Client: My target is a SUI1 domain-containing protein from Oxymonadida, possibly just one domain of it, and my binder is a nanobody.

Target sequence: MSTNIPGITQVDPFKSEIEETAAGADGLIHLRVQNRVGKKKVTTITGFNDMVNFDAVLKRLQKDFNCGGSIVDDKEFGRVLRVNGDFRDQLKKFLVDNGMVHENQIKIHVG

Starting design: QVQLQESGGGLVQPGGSLRLSCAASGTTDSLIYMGWYRQAPGKERELVASIHIFAGASYAESVEGRFTISRDNVKNTLYLQMNSLKPEDTAMYYCRDILSGSWGQGTQVTVSS

In silico complex, binder last:
Amino acid sequence: MSTNIPGITQVDPFKSEIEETAAGADGLIHLRVQNRVGKKKVTTITGFNDMVNFDAVLKRLQKDFNCGGSIVDDKEFGRVLRVNGDFRDQLKKFLVDNGMVHENQIKIHVG
Amino acid sequence: QVQLQESGGGLVQPGGSLRLSCAASGTTDSLIYMGWYRQAPGKERELVASIHIFAGASYAESVEGRFTISRDNVKNTLYLQMNSLKPEDTAMYYCRDILSGSWGQGTQVTVSS
Repeated sequence: MSTNIPGITQVDPFKSEIEETAAGADGLIHLRVQNRVGKKKVTTITGFNDMVNFDAVLKRLQKDFNCGGSIVDDKEFGRVLRVNGDFRDQLKKFLVDNGMVHENQIKIHVG
Repeated sequence: QVQLQESGGGLVQPGGSLRLSCAASGTTDSLIYMGWYRQAPGKERELVASIHIFAGASYAESVEGRFTISRDNVKNTLYLQMNSLKPEDTAMYYCRDILSGSWGQGTQVTVSS
């Protein structure tokens, strides 16, 4: 279905760029840190769309960050990527550097 | 440094098919985000299709359903299968490594009857 509004002057929205982002319908990727047993920390990524290859991303993150991780299903957030450790800043850089999302689509939660 | 070499262009009648190839050299790593662009005379270069190892493929509306982008990660080769070609598909087609901004030299596709 066309999302264009009739009668309004429009620029061709995809003439020069059809780059796909990895963000879902809300347009944002959320990075959070949670404390675990024994002062261990886990960083979670939420907000990916269903087209993202979660297993490939996790494998690459584990290699690049030299960390463990997992993919879990959450009732509220859907499929969640987790990496062991506090990697919020590194994850932001990874997502932007690999062209998965734009920087303004990432929210780092502090708390 | 990544070098890109396109091939497979040519002259074809409307309704015909072509398969473009783009060989990447100068790196042993798989390229993450690759695309095919085209530029018709007097027009701006435009993205036709892209493929991202983590986020899949995307297509311009004008070619969706007719063109298929794919890649061979072992050979570091990008492909564009072009079916049901139309005169408006006539253009120079370029391969691009989107993250580095590197371009190939282009291969001409001409669709005429």

How does the nanobody sit?

Consultant: All structures and binding outcomes here are computed, not measured. Numbering is sequential along each chain, with no antibody scheme. In CDR2, the binder's Phe54 lies among target Ala56, Val57, Arg60, Phe94 and Met100 and makes a backbone hydrogen bond with target Asn53. Binder His52 hydrogen-bonds to the backbone of target Asn98, a helix residue also touched by binder Ile32 in CDR1 and Leu99 in CDR3. Framework Leu47 rests against the target's loop residue Glu17. This design is the current lead, against which a step is judged.

Client: What does Phe54Tyr + Leu99Pro do?

Consultant: The pair is predicted to bind far worse, with no reliable docking arrangement. Tyrosine would bring a hydroxyl into a largely nonpolar patch, while proline would constrain CDR3 where leucine meets target Asn98. Either could be responsible.

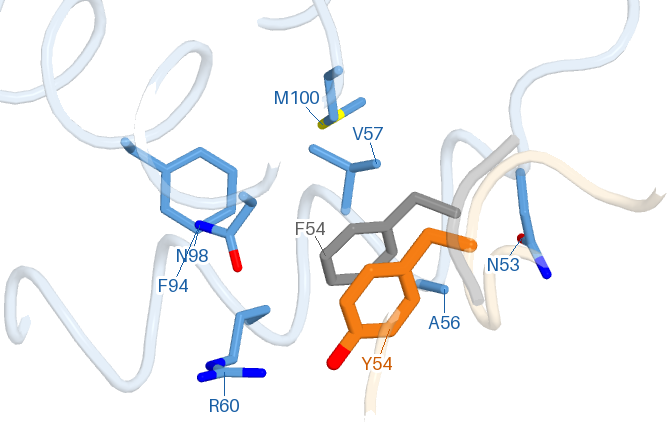
Phe54Tyr overlaid on the earlier pose near target Ala56, Val57 and Phe94, with the old side chain gray, the new one orange and target residues blue. Dashes in these pictures mark polar contacts in a single prediction; the text goes by what most predictions agree on, which may be fewer bonds.

Client: And Phe54Met alone?

Consultant: It is computed to be strongly unfavorable, leaving the placement uncertain. Methionine is hydrophobic too, but its flexible chain probably cannot reproduce the broad ring surface that phenylalanine presents to target Val57, Phe94 and their neighbors.

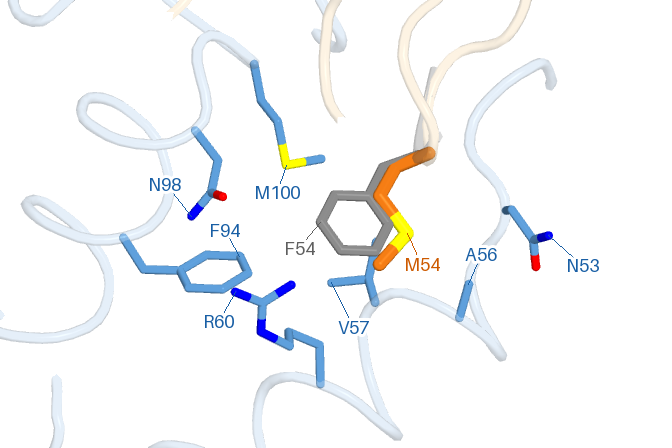
Phe54Met overlaid on the earlier pose, with target Val57, Phe94 and Met100.

Client: How about Phe54Leu + Tyr59Glu, both in CDR2?

Consultant: Together they are predicted to impair binding severely, and no dependable pose emerges. Leucine offers the nonpolar patch less surface, while glutamate adds a charge where binder Tyr59 has no lasting target contact. Their effects cannot be separated.

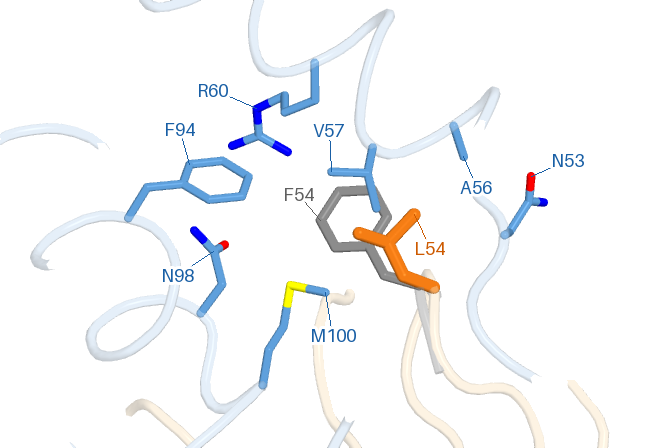
Phe54Leu overlaid on the earlier pose, with target Ala56, Val57 and Phe94.

Client: What about Ala57Thr + Ile98Arg, in CDR2 and CDR3?

Consultant: This variant is predicted to bind better and becomes the current lead. Neither old residue has a steady contact. Now binder Arg98 forms a salt bridge with target Glu17, and binder Thr57 grazes target Met51. The nanobody shifts, its Arg96 pairing with target Asp12 while its Leu47 leaves target Glu17. Positive charge facing an acidic loop is a plausible explanation, though neither change is tested alone.

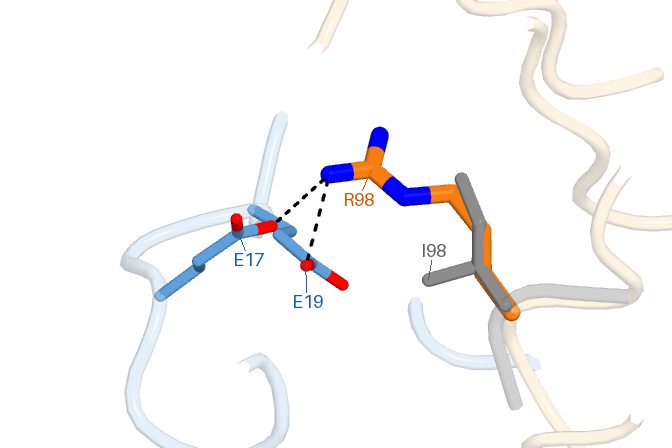
Ile98Arg near target Glu17 and Glu19, with the old binder overlaid on the new pose.

Client: What happens with Asp29Trp in CDR1?

Consultant: It is computed to be unfavorable. Neither aspartate nor tryptophan engages the target consistently, so the contacts do not explain the result.

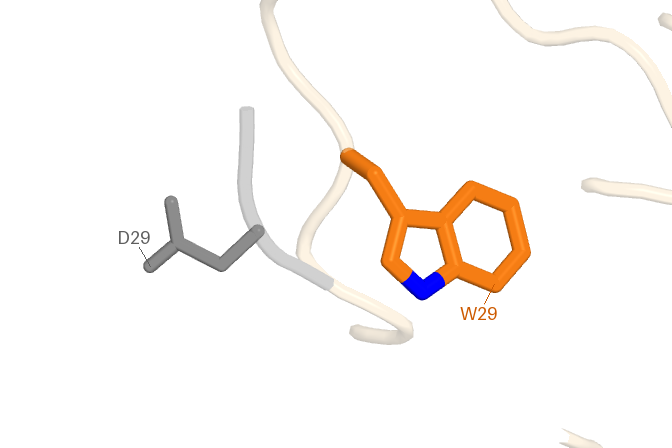
Asp29Trp, with the old binder overlaid on the new pose and no target residue near enough to draw.

Client: And Thr57Ser + Arg96Lys?

Consultant: Predicted binding is about the same, so the current lead stays. Serine brushes target Met51 as threonine does. Lysine loses the arginine's salt bridge to target Asp12 and only skims target Phe14, suggesting that the bridge is dispensable.

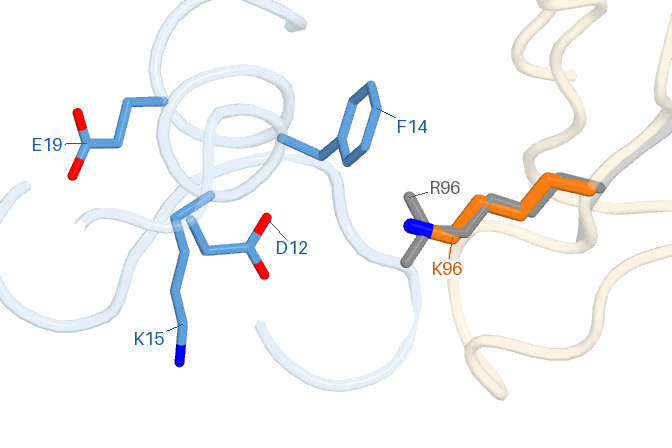
Arg96Lys with target Asp12, Phe14, Lys15 and Glu19.

Client: What does His52Met do in CDR2?

Consultant: It is predicted to impair binding greatly, and the docking becomes unreliable. Histidine hydrogen-bonds to the backbone of target Asn98. Methionine has no equivalent polar group, so it probably removes an anchor.

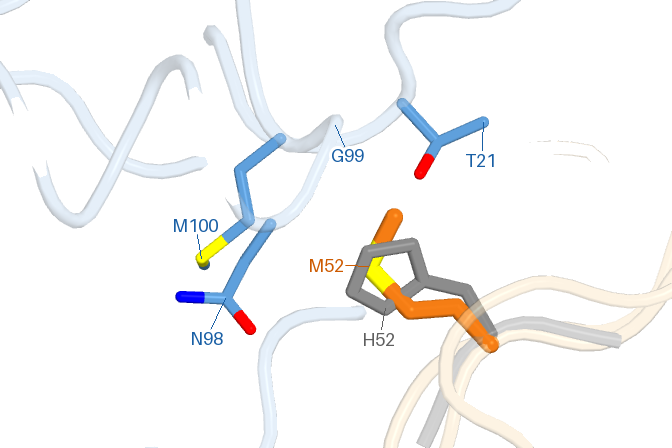
His52Met overlaid on the earlier pose, with target Thr21, Asn98, Gly99 and Met100.

Client: How does Tyr33Asn in CDR1 fare?

Consultant: The variant is predicted to bind much worse, with no trustworthy placement. Tyrosine makes only light contact with target Glu20, Thr21 and Gly99, which hardly explains so large an effect. Its ring may fill space or support neighboring binder loops in a way asparagine cannot.

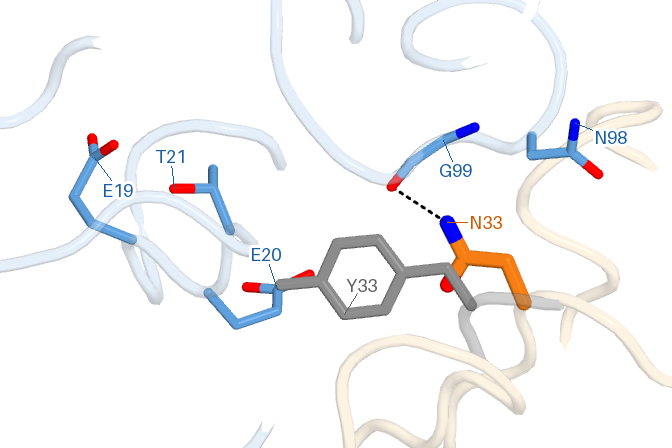
Tyr33Asn with target Glu20, Thr21 and Gly99.

Client: What about Arg96Asp + Leu99Ile, both in CDR3?

Consultant: That combination is computed to be unfavorable. Isoleucine keeps leucine's contact with target Asn98, but aspartate loses arginine's contacts with target Asp12 and Phe14. The pose moves, separating binder Arg98 from target Glu17 and binder Trp103 from target Phe14. Repulsion between aspartate and the acidic loop is plausible, although isoleucine may contribute.

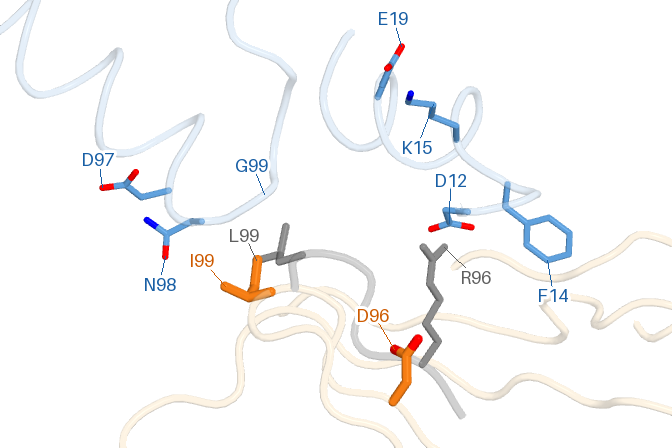
Arg96Asp + Leu99Ile with target Asp12, Phe14, Asp97 and Asn98.

Client: And Tyr33Asn + Arg96Trp?

Consultant: A large impairment of binding is predicted, with no settled pose. Tyr33Asn does that by itself, so this step says little about tryptophan beside target Asp12 and Phe14, except that it brings no rescue.

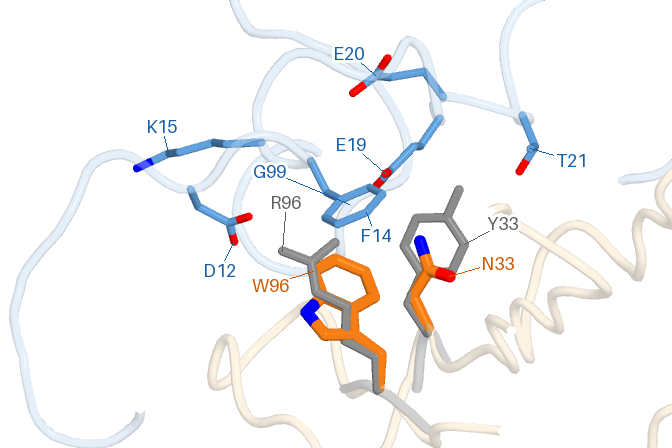
Tyr33Asn + Arg96Trp overlaid on the earlier pose, with target Asp12, Phe14, Glu20 and Thr21.

Client: What does Leu99Asp do?

Consultant: It is predicted to bind worse. Leucine rests against target Asn98, whereas aspartate finds no stable partner and the nanobody shifts. Losing nonpolar contact probably matters, and a negative charge near target Asp97 may add to the cost.

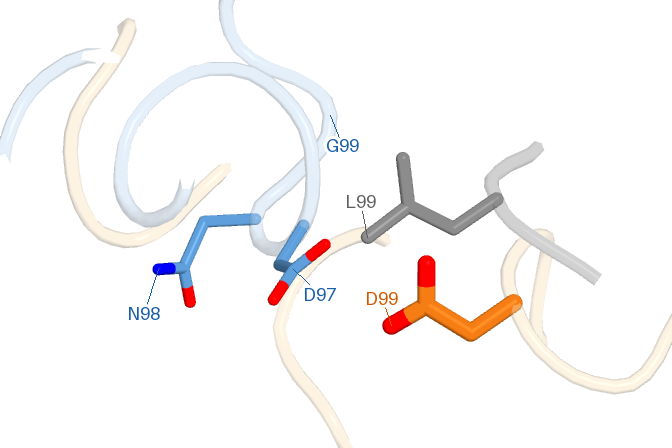
Leu99Asp with target Asp97, Asn98 and Gly99.

Client: How about Ile32Tyr in CDR1?

Consultant: This change is computed to be highly unfavorable, and the model cannot place the binder with confidence. Isoleucine only grazes target Asn98 in the current lead. The larger ring may crowd the interface or disturb CDR1, but the contacts do not settle it.

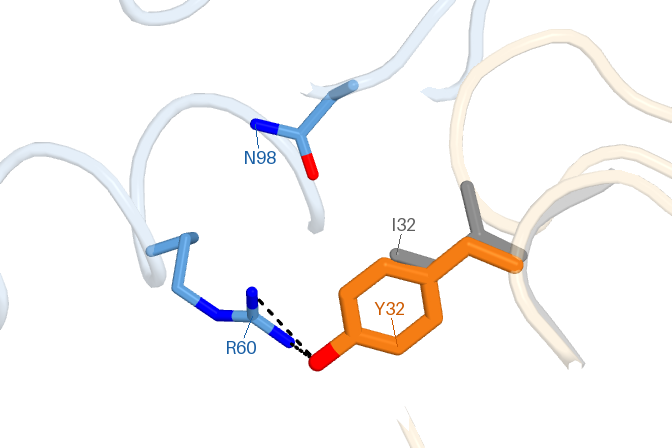
Ile32Tyr with target Arg60 and Asn98.

Client: And Arg96Val?

Consultant: It leaves predicted binding essentially unchanged, and the current lead is kept. Valine gives up the salt bridge to target Asp12 and just brushes target Phe14. As the pose shifts, binder Arg45 and Trp103 also leave that phenylalanine. This end of the interface seems forgiving, with no need for a positive charge at binder position 96.

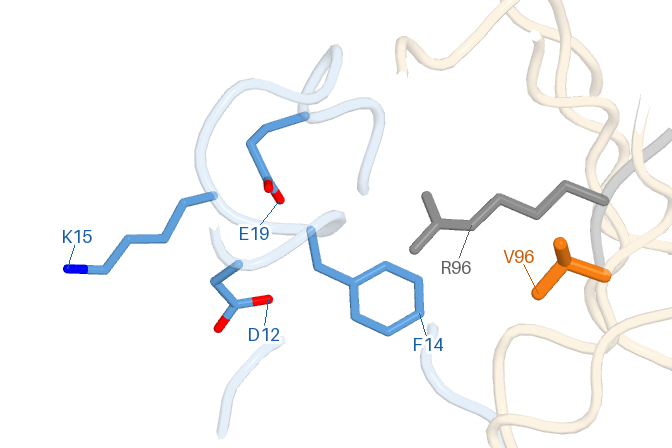
Arg96Val with target Asp12, Phe14, Lys15 and Glu19.

Client: What happens with Leu99Gln?

Consultant: Glutamine is predicted to impair binding. It trades leucine's contact with target Asn98 for a hydrogen bond to the backbone of target Asp97, and the pose moves. The new bond apparently does not make up for leucine's fit.

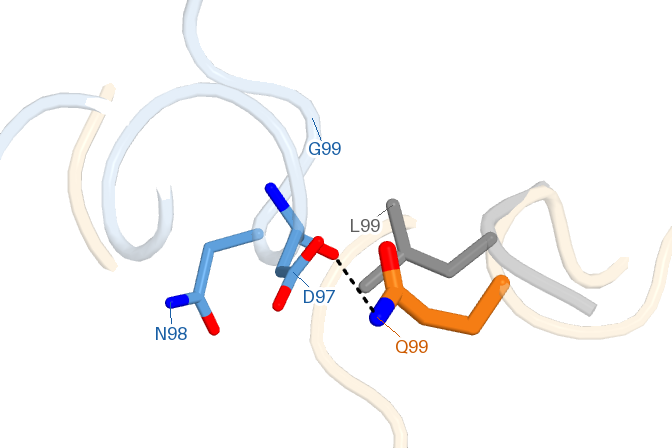
Leu99Gln with target Asp97, Asn98 and Gly99.

Client: What about Ala55Ile in CDR2?

Consultant: It is predicted to improve binding and is carried into the current lead. Alanine touches target Thr21, while isoleucine reaches target Ala22 as well. Binder Ser58 also gains a hydrogen bond to target Glu20. The larger nonpolar side chain probably seats CDR2 more snugly against this loop.

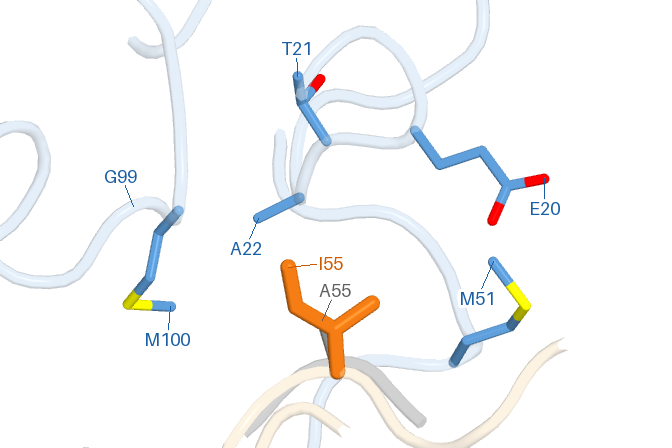
Ala55Ile with target Glu20, Thr21, Ala22 and Met100.

Client: And Ile51Thr, also in CDR2?

Consultant: That change is computed to be favorable and joins the current lead. Isoleucine has no steady target contact, and threonine only skims target Glu20. However, binder Tyr33 gains a hydrogen bond to that glutamate, and binder Ile55 now meets target Met100. The benefit looks indirect, perhaps because the smaller side chain lets the loop settle differently.

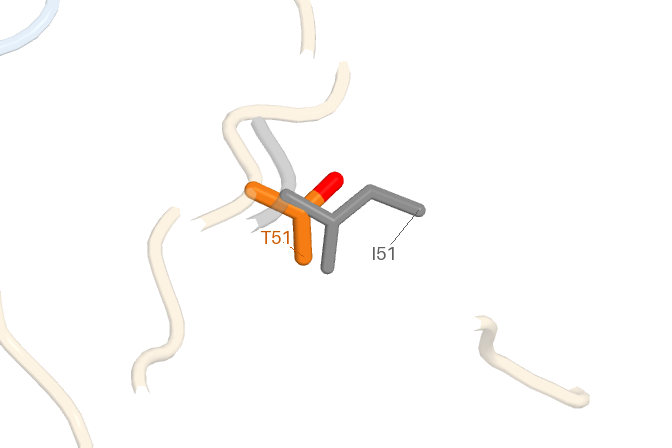
Ile51Thr, with no target residue near enough to draw.

Client: How does Leu99Tyr fare?

Consultant: It is predicted to bind far worse. In place of leucine's contact with target Asn98, tyrosine lies against target Asp97 and hydrogen-bonds to its backbone. Elsewhere, binder Tyr33 and Arg98 lose their hydrogen bonds to the backbone of target Glu20 and Ile18 respectively, and binder His52 loses touch with target Glu20. The bulky ring seems to gain local contact at the expense of the grip on the acidic loop.

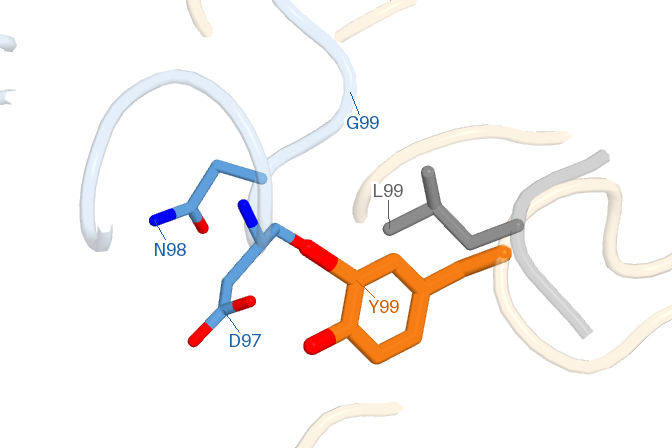
Leu99Tyr with target Asp97, Asn98 and Gly99.

Client: What does Phe54Leu + Gly56Arg do?

Consultant: The pair is computed to be unfavorable. Leucine keeps most of phenylalanine's contacts but loses target Arg60. Where glycine grazes target Glu20, arginine instead hydrogen-bonds to the backbone of target Asp50 and Met51 and lies against that methionine, as does binder Ile55. Meanwhile, binder Tyr33 and Tyr37 lose hydrogen bonds to the side chains of target Glu20 and Glu17 respectively. Leucine can evidently occupy the patch in this setting, and the cost cannot be assigned to either change.

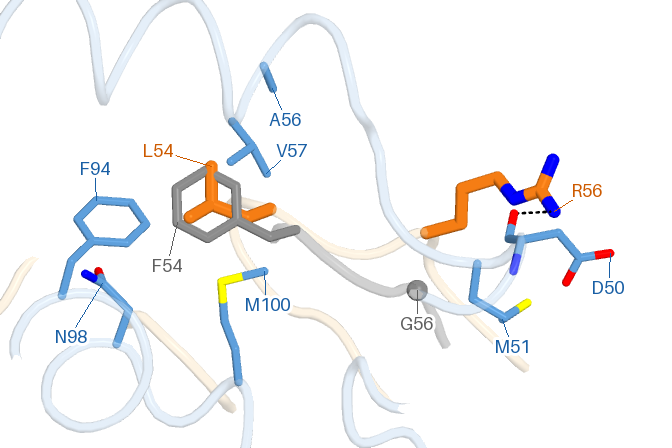
Phe54Leu + Gly56Arg with target Asp50, Met51, Val57 and Phe94.

Client: And His52Leu?

Consultant: Leucine is predicted to impair binding severely, leaving no reliable pose. Histidine both touches target Glu20 and hydrogen-bonds to the backbone of target Asn98. Like methionine, leucine cannot supply that bond, which supports a need for polar chemistry here.

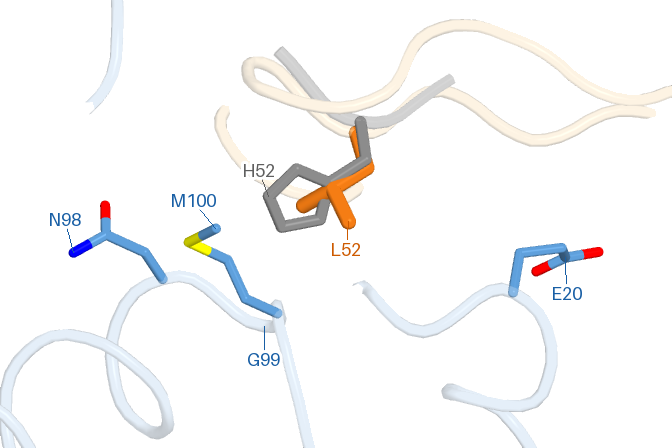
His52Leu overlaid on the earlier pose, with target Glu20, Asn98, Gly99 and Met100.

Client: Which design comes out best overall?

Consultant: The one carrying Ile51Thr + Ala55Ile + Ala57Thr + Ile98Arg. It is predicted to bind far better than the start, with a confidently modelled interface.

Final design: QVQLQESGGGLVQPGGSLRLSCAASGTTDSLIYMGWYRQAPGKERELVASTHIFIGTSYAESVEGRFTISRDNVKNTLYLQMNSLKPEDTAMYYCRDRLSGSWGQGTQVTVSS

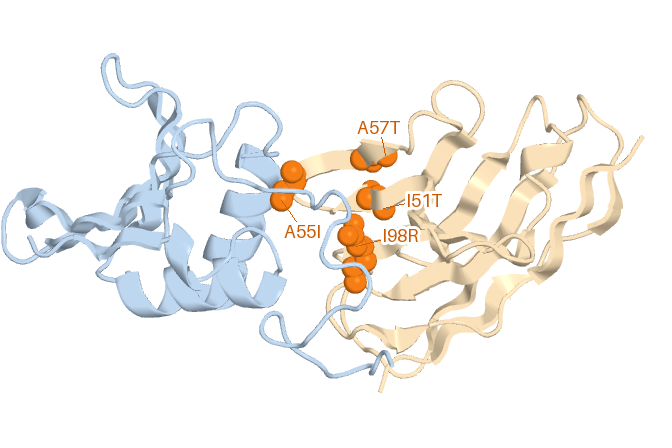
The whole final complex, with the target pale blue, the binder pale orange and side chains that differ from the start as orange spheres.

Client: So what does this target want from a binder?

Consultant: The predictions favor a binder that holds both the helical patch and the acidic loop. On the helical side, they favor phenylalanine at binder position 54, among target Ala56, Val57, Arg60 and Phe94, and histidine at 52, bonded to the backbone of target Asn98. Compact aliphatic side chains, binder Ile32 and Leu99, suit the surface of that asparagine.

Along the loop, they favor positive and hydrogen-bonding partners. In the final model, binder Arg98 forms salt bridges with target Glu17 and Glu20. Binder Tyr33, Ser50 and Ser58 hydrogen-bond to target Glu20, and binder Tyr37 to target Glu17. Binder Ile55 adds nonpolar cover over target Thr21, Ala22 and Met100, with Thr51 apparently helping indirectly. Binder position 96 tolerates lysine or valine, though the variant with aspartate is predicted to bind worse.

The predictions argue against replacing binder Phe54, shrinking Tyr33 to asparagine, making position 52 nonpolar, putting tyrosine at 32 or 99, or giving 99 a polar or acidic side chain. They also disfavor gaining new contacts at the edge while losing those with target Glu17 and Glu20.